# Antibody Fv variants against a bacterial CopG family transcriptional regulator

Target, a bacterial CopG family transcriptional regulator: MPTKSTKQEKNEKKYSNNIYVSPEPRKKLEEIVTEIGYKNGKVMAASAFVRYLIENYGEQAKKKILNNG

Starting Fv, with heavy (HC) and light (LC) chains each numbered sequentially: VH: QVQLVESGGGVVQPGRSLRLSCAASGFTDGPSFMHWVRQAPGKGLEWVAVITSYTGTKYYTDSVKGRFTISRDNSKNTLYLQMNTLRAEDTAVYYCARTDLYVSGDTVKGDQVWGKGTTVTVSS VL: DIQMTQSPSSLSASVGDRVTITCRASQSVNKNVNWYQQKPGKAPKLLIYAASNLQSGVPSRFSGSGSGTDFTLTISSLQPEDFATYYCQQDLDYPITFGGGTKVEIK

The predicted pose of the binder on its target:
Amino acid sequence: MPTKSTKQEKNEKKYSNNIYVSPEPRKKLEEIVTEIGYKNGKVMAASAFVRYLIENYGEQAKKKILNNG
Amino acid sequence: QVQLVESGGGVVQPGRSLRLSCAASGFTDGPSFMHWVRQAPGKGLEWVAVITSYTGTKYYTDSVKGRFTISRDNSKNTLYLQMNTLRAEDTAVYYCARTDLYVSGDTVKGDQVWGKGTTVTVSS
Amino acid sequence: DIQMTQSPSSLSASVGDRVTITCRASQSVNKNVNWYQQKPGKAPKLLIYAASNLQSGVPSRFSGSGSGTDFTLTISSLQPEDFATYYCQQDLDYPITFGGGTKVEIK
């Protein structure tokens, strides 16, 4: 994008940078990433795990959801 | 102070059932894993089962699948092992163990506690 | 199932000796190996987790190393209280499995 439009960038994204997850699924997510961090000896961020799921299992999940119809 | 106390062991005939309990005190809410680990007389350690705190996922060693059920009652802060169709080879000291996980800097650490064990003897 | 093969099954050593115990996994477990100490009549005690991390409260003479299939527990200067049986354990995949144990006797 043109640098001159940084003050008035019209190509900025219109979506939130955060995704709400209700408390119960959020606790499960925390447990999973914390276990991975413990067993591998290095913290895994929840966002890193979500990216991993999207990149590796997103198409599978989409297919299952569409086929459940 | 975090403590685990097992109970429910005893001497039973093959084919009978027992329920082991593991009463926990001093634990805080958070990610944790609760295990049953057994040790036959004069033998090494054998992992039996696990249940996780939030996902509630359960896994078992192959020799006990279909016969043993791990569960927990959060209102009583108690872990259970229901042992059905007991066999002579199930004779062991049964330990319960709990690991509470927490983030520390760029690592994750665990506070691990074991009970003293309860003895199960299966003999005819 | 992942088998953990531990060696030696027993050893005798003098106070002050360097002791090395090895463990081999039947397939790669990355760094997902823990080491336990068990004294007669007592529950196991975690010494090392994730191959090389020292559990809180464990003396620094204990150390762990390895990745993949080959793992080592080292006691740099054996003390009288280190008389025990030591177990490795993989926790990458279910069922969780222990090695057969190494009994350390002090001469």

All structures and binding changes described here are computational predictions, not experimental observations.

## Trial 1. LC N30R

LC N30, in CDR-L1, only grazed target N40. With arginine there, the modelled interface improved, and this variant became the running best. LC R30 hydrogen-bonded to N40, probably because its longer side chain could span the gap. LC N32 also gained a hydrogen bond to the target K39 backbone, while LC D91 stopped packing against K39.

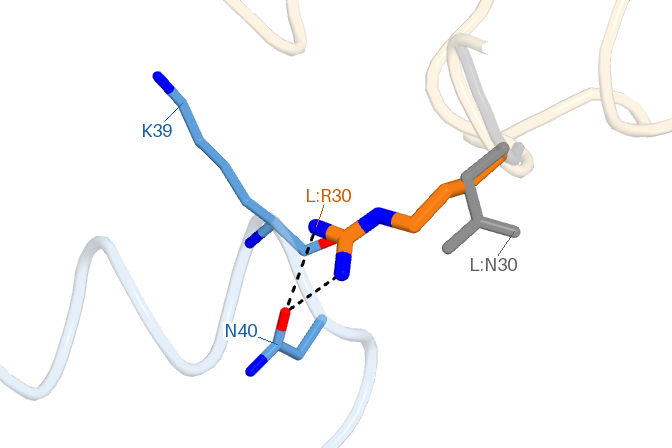
LC N30R near target K39 and N40, with the old binder overlaid on the new pose, the old side chain gray, the new one orange and target residues blue. Only one of the repeated predictions is pictured each time, with dashes for its possible hydrogen bonds; only those that persist from model to model count as bonds in the text.

## Trial 2. HC P31H

HC P31, in CDR-H1, rested against helical target residues E30, E31 and T34. Histidine was predicted to destabilize the complex and was rejected. No reliable pose emerged, so a poor fit of the larger ring is only a conjecture.

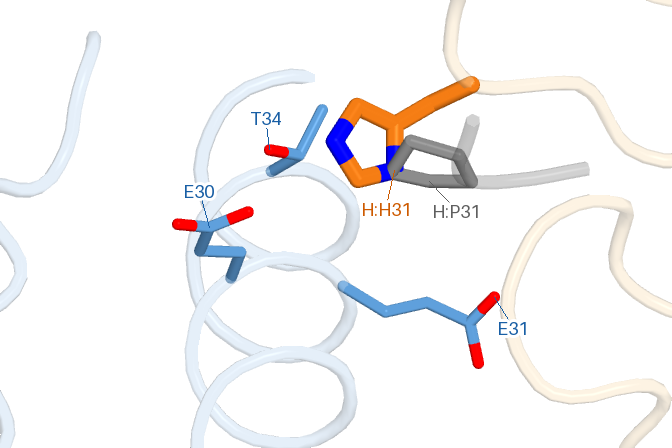
HC P31H with target E30, E31 and T34.

## Trial 3. HC Y54S/V108T

HC Y54, in CDR-H2, lay against target K27, K28 and E31 and made a backbone hydrogen bond to E31. HC V108, in CDR-H3, contacted target G37, Y38 and V43. Predicted binding was weaker than for the running best, and the pair was discarded. The pose was uncertain, but both changes removed nonpolar surface, which may have cost packing.

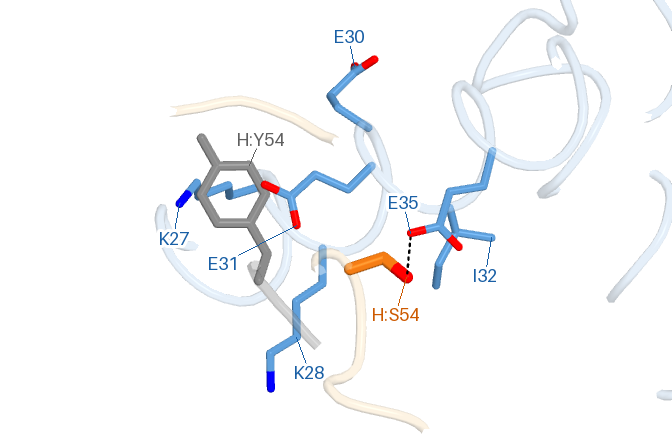
HC Y54S with target K27, K28, E31 and neighbouring residues.

## Trial 4. HC P31L

Leucine replaced the CDR-H1 proline that contacted target E30, E31 and T34. The modelled interface deteriorated, so proline stayed. HC L31 kept E31 and T34 but lost E30. Despite some new packing elsewhere, the HC D29 salt bridge to target K27 and an HC S53 hydrogen bond to E31 disappeared, suggesting that the longer side chain disturbed the surrounding loops.

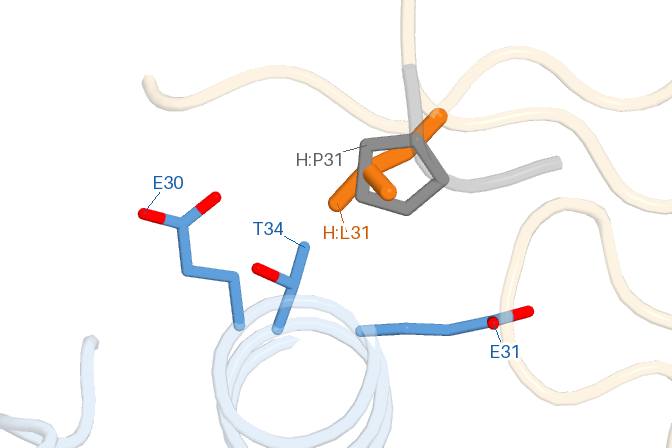
HC P31L with target E30, E31 and T34.

## Trial 5. HC T55D/G110W

HC T55, in CDR-H2, touched target K28 and I32 and hydrogen-bonded to E31 through its side chain and backbone. HC G110, in CDR-H3, scarcely reached target Y38. The pair was predicted to be severely damaging and was dropped. The complex could not be placed with confidence; a carboxylate beside E31, the bulk of tryptophan or both could have been responsible.

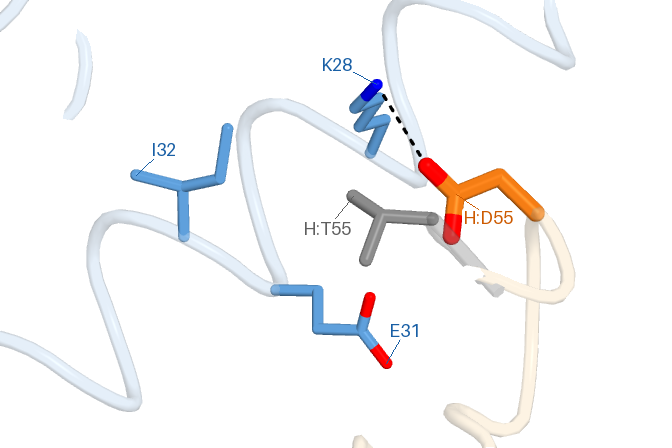
HC T55D with target K28, E31 and I32.

## Trial 6. HC P31R/L101F

HC P31 sat against target E30, E31 and T34, and HC L101, in CDR-H3, against T34, E35 and Y38. Predicted binding weakened, leaving the running best unchanged. Both replacements were larger and may have crowded the helix, although no dependable pose was available to show this.

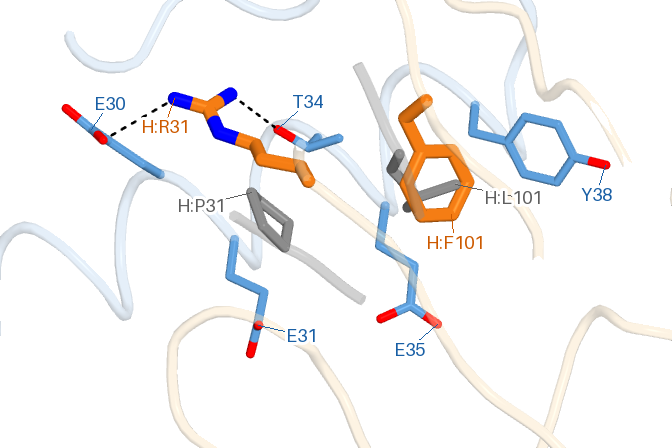
HC P31R/L101F with target E30, E31, T34, E35 and Y38.

## Trial 7. HC Y54Q/T55W

Together, HC Y54 and T55 covered target K27, K28, E31 and I32, and both hydrogen-bonded to E31. The double change was predicted to destabilize the complex and was not kept. Its geometry was unresolved, but losing the tyrosine ring or the threonine hydroxyl could plausibly have loosened the hold of CDR-H2.

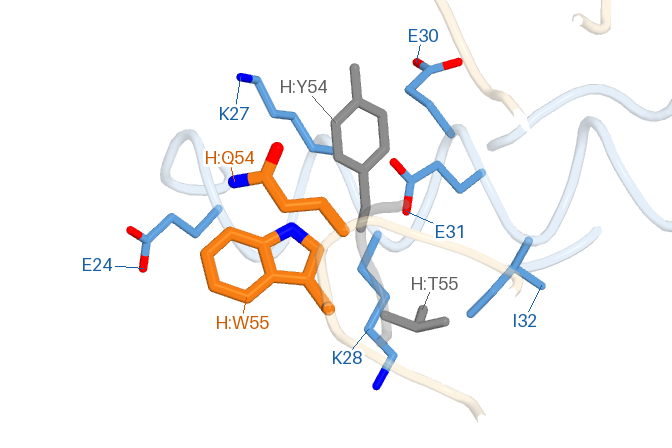
HC Y54Q/T55W with target K27, K28, E31, I32 and neighbouring residues.

## Trial 8. HC T107V

HC T107, in CDR-H3, made only glancing contact with target loop residues G41 and V43. Valine was predicted to be tolerated without benefit and was not adopted. It remained equally peripheral, which probably explains why the hydroxyl was dispensable. LC Y94 gained a hydrogen bond to target E35, with no evident net effect.

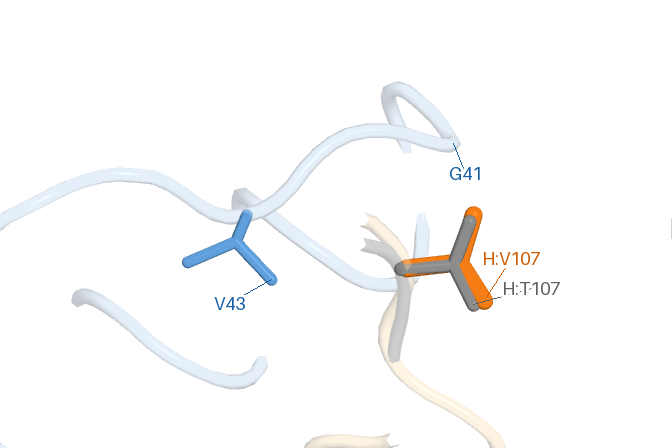
HC T107V with target G41 and V43.

## Trial 9. HC T52K/LC N32L

HC T52, in CDR-H2, hydrogen-bonded to target E31. LC N32, in CDR-L1, lay against target K39 and hydrogen-bonded to its backbone. Predicted binding was much stronger, and both changes entered the running best.

HC K52 formed a salt bridge with target E35. LC L32 gave up the hydrogen bond but stayed against K39, which gained a salt bridge with LC D91. Lysine probably suited the acidic helix face, and leucine the aliphatic stem of K39, though their contributions could not be separated. The gain came despite loss of the HC D29 salt bridge to K27 and an HC S53 hydrogen bond to E31.

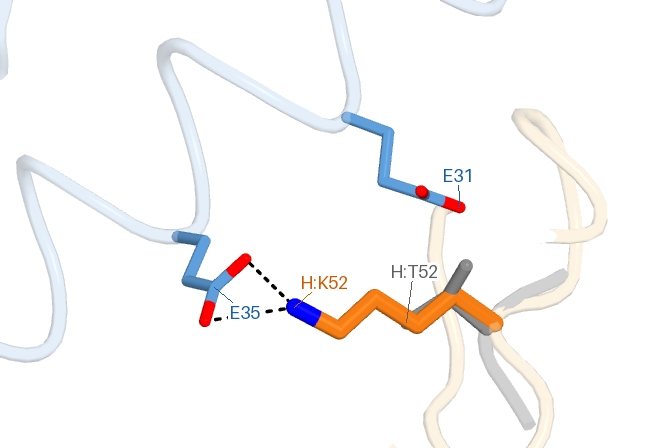
HC T52K with target E31 and E35.

## Trial 10. HC P31K/LC Y49V

HC P31 contacted target E30, E31 and T34, while the framework residue LC Y49 leaned on target Y38. The modelled interface deteriorated, and neither change was retained. HC K31 kept the proline's contacts but formed no salt bridge with the glutamates, and LC V49 hardly reached Y38. Lost aromatic packing was a plausible cause, although HC S53 also lost its backbone hydrogen bond to E31.

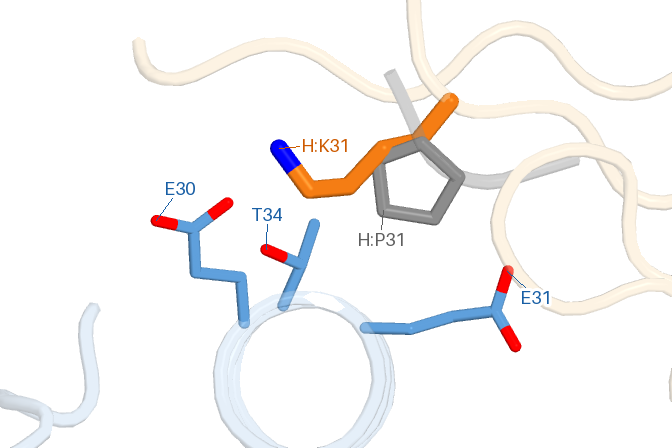
HC P31K with target E30, E31 and T34.

## Trial 11. HC D106V

HC D106, in CDR-H3, shared a backbone-to-backbone hydrogen bond with target V43. With valine, predicted binding was essentially unchanged, and the running best stood. The bond persisted, presumably because it did not depend on the side chain, and HC S53 regained a hydrogen bond to target E31.

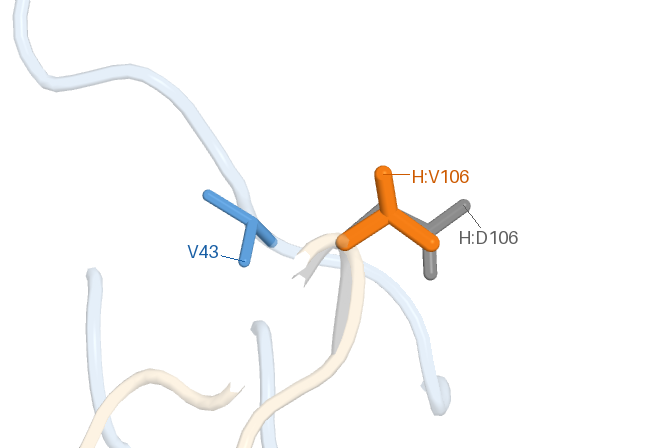
HC D106V with target V43.

## Trial 12. HC P31A/K52I

HC P31 met target E30, E31 and T34, and HC K52 formed the salt bridge with E35. The pair was predicted to destabilize the complex greatly and was rejected. No trustworthy pose was obtained. Isoleucine could not have maintained the salt bridge, a likely cost, but the smaller alanine may also have contributed.

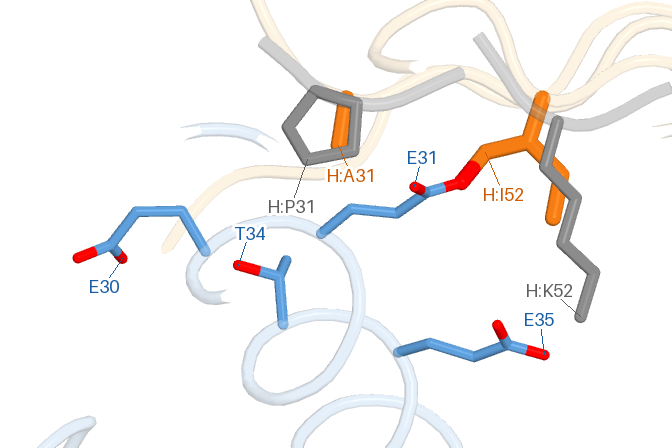
HC P31A/K52I with target E30, E31, T34 and E35.

## Trial 13. HC V103R/G110L

In CDR-H3, HC V103 touched target V43, and HC G110 lay at the fringe of target Y38. These changes were predicted to be advantageous and were carried into the running best.

HC R103 preserved the V43 contact without forming a salt bridge. HC L110 now packed against Y38, as did LC L32, while HC Y54 and T55 gained contact with target K28 and I32, respectively. Fuller enclosure of the Y38 ring may have outweighed the loss of LC D91's salt bridge and backbone hydrogen bond to K39, but neither change was tested alone.

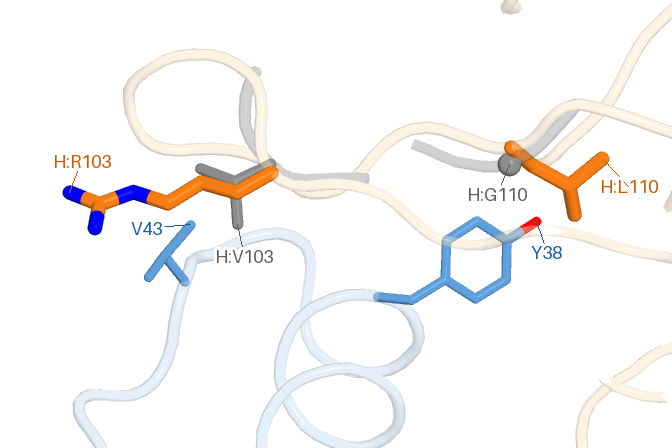
HC V103R/G110L with target Y38 and V43.

## Trial 14. HC T55D

HC T55 contacted target K28, E31 and I32, with side-chain and backbone hydrogen bonds to E31. With aspartate as the only change, the modelled interface deteriorated sharply, and threonine was kept. HC D55 retained the K28 contact and the backbone bond, but lost the side-chain bond and the packing against E31 and I32. Its negative charge lay close to E31, making repulsion a likely cause, and one that could also explain trial 5.

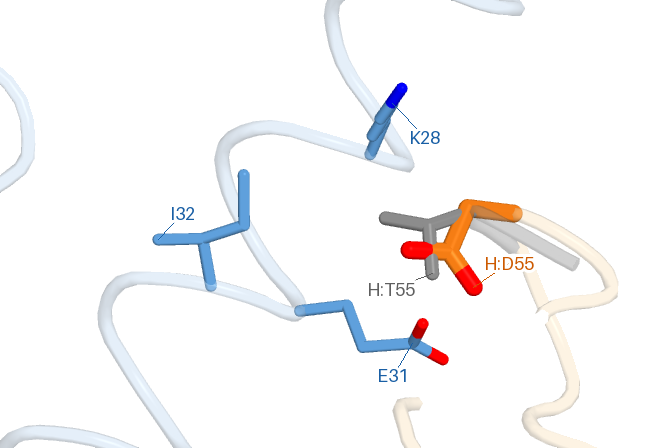
HC T55D with target K28, E31 and I32.

## Trial 15. HC K52T/LC R30N

HC K52 paired with target E35, and LC R30 hydrogen-bonded to target N40. Restoring both starting residues weakened predicted binding, so the reversions were discarded. HC T52 hydrogen-bonded to E31 instead, LC N30 had no stable target contact, and HC F33 lost its packing against E31. The shorter side chains apparently could not reach the same partners.

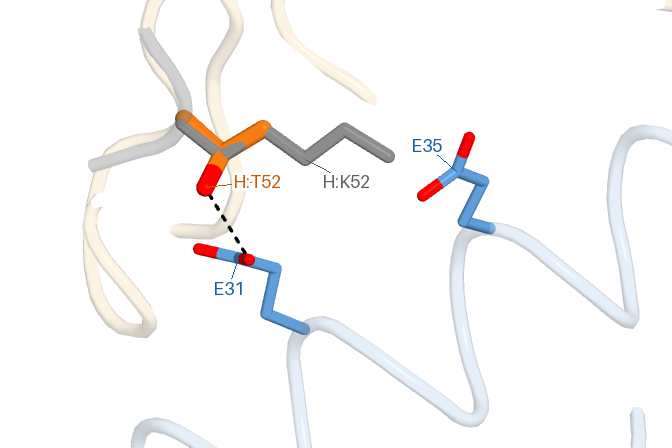
HC K52T with target E31 and E35.

## Trial 16. HC P31V

Valine took the place of HC P31, which abutted target E30, E31 and T34. The change was predicted to be tolerated but no better, and proline remained. HC V31 preserved those contacts, and HC K52 added packing against E31. Given the histidine and leucine results, this site appeared to suit a compact side chain close to proline in size.

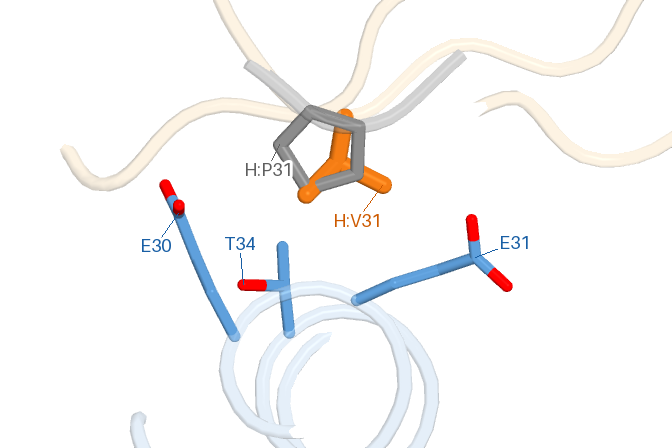
HC P31V with target E30, E31 and T34.

## Trial 17. HC P31V/T107I

HC P31 bordered target E30, E31 and T34, whereas HC T107 only brushed G41 and V43. Predicted binding stayed about level, and the pair was not adopted. HC V31 behaved as before, HC I107 remained marginal, and HC L101 lost contact with T34. Position 107 was probably too peripheral for added nonpolar bulk to help.

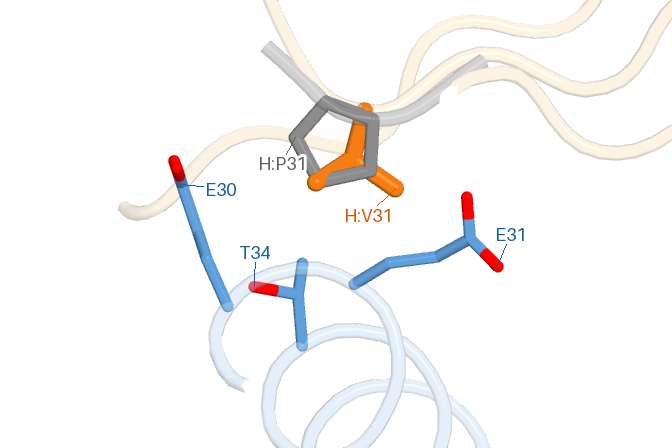
HC P31V with target E30, E31 and T34.

## Trial 18. HC S32I/LC L32K

HC S32, in CDR-H1, made slight contact with target E31, and LC L32 nestled against target Y38 and K39. The pair was predicted to be damaging and was rejected. HC I32 remained peripheral. LC K32 kept the leucine's contacts and hydrogen-bonded to the Y38 backbone, and LC D91 also gained a hydrogen bond to Y38. However, LC Y49 lost Y38 and HC L101 lost T34. That lost packing, or a positive charge beside K39, may have outweighed the new bonds.

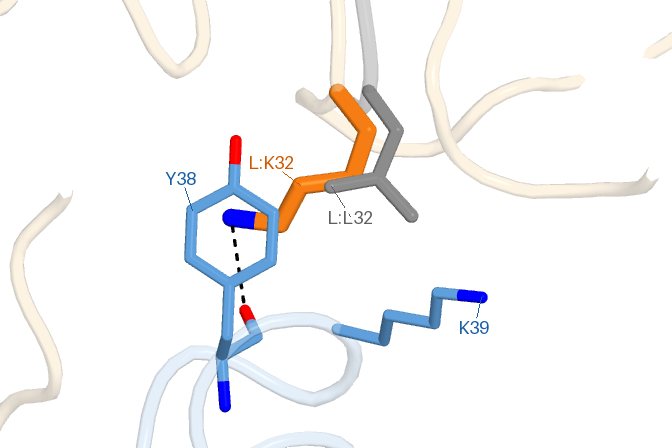
LC L32K with target Y38 and K39.

## Final design and target preferences

The best design overall came from trial 13 and carried HC T52K/V103R/G110L and LC N30R/N32L. Its predicted binding was much stronger than that of the starting Fv, with moderate confidence in the modelled interface.

Final sequence: VH: QVQLVESGGGVVQPGRSLRLSCAASGFTDGPSFMHWVRQAPGKGLEWVAVIKSYTGTKYYTDSVKGRFTISRDNSKNTLYLQMNTLRAEDTAVYYCARTDLYRSGDTVKLDQVWGKGTTVTVSS VL: DIQMTQSPSSLSASVGDRVTITCRASQSVRKLVNWYQQKPGKAPKLLIYAASNLQSGVPSRFSGSGSGTDFTLTISSLQPEDFATYYCQQDLDYPITFGGGTKVEIK

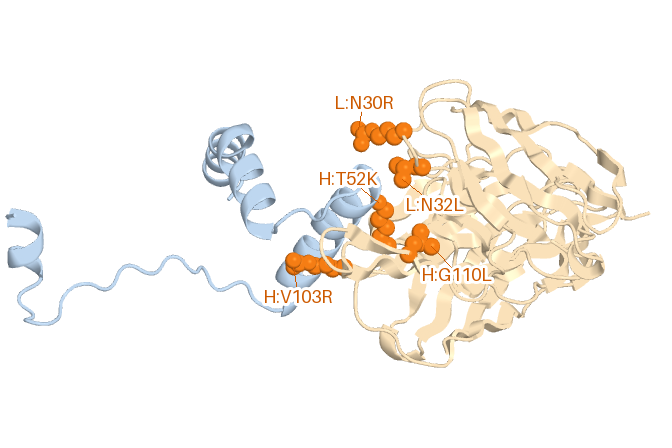
The final complex, with the target pale blue, the binder pale orange and side chains that differ from the start shown as orange spheres.

Along the acidic face of the target helix, the predictions favored lysine at HC 52 to pair with E35, and hydrogen bonds to E31 from HC S53, T55 and the Y54 backbone. HC F33 and Y54 supplied aromatic packing, and HC 31 suited a compact proline or valine.

Around target Y38, they favored nonpolar and aromatic side chains: HC L101, V108 and L110, with LC L32 and Y49. This preference rested on paired changes, so individual contributions remained uncertain. Further along, LC L92 hydrogen-bonded to target K39 through its backbone, the long LC R30 reached N40, and HC R103 and the HC 106 backbone met V43. Nonpolar replacements at HC 106 and 107 made little difference.

The predictions argued most clearly against aspartate at HC 55, beside E31, and histidine or leucine at HC 31. On the weaker evidence of paired changes, they also disfavored removing HC K52, stripping the rings from HC Y54 or LC Y49, and placing lysine at LC 32 next to target K39.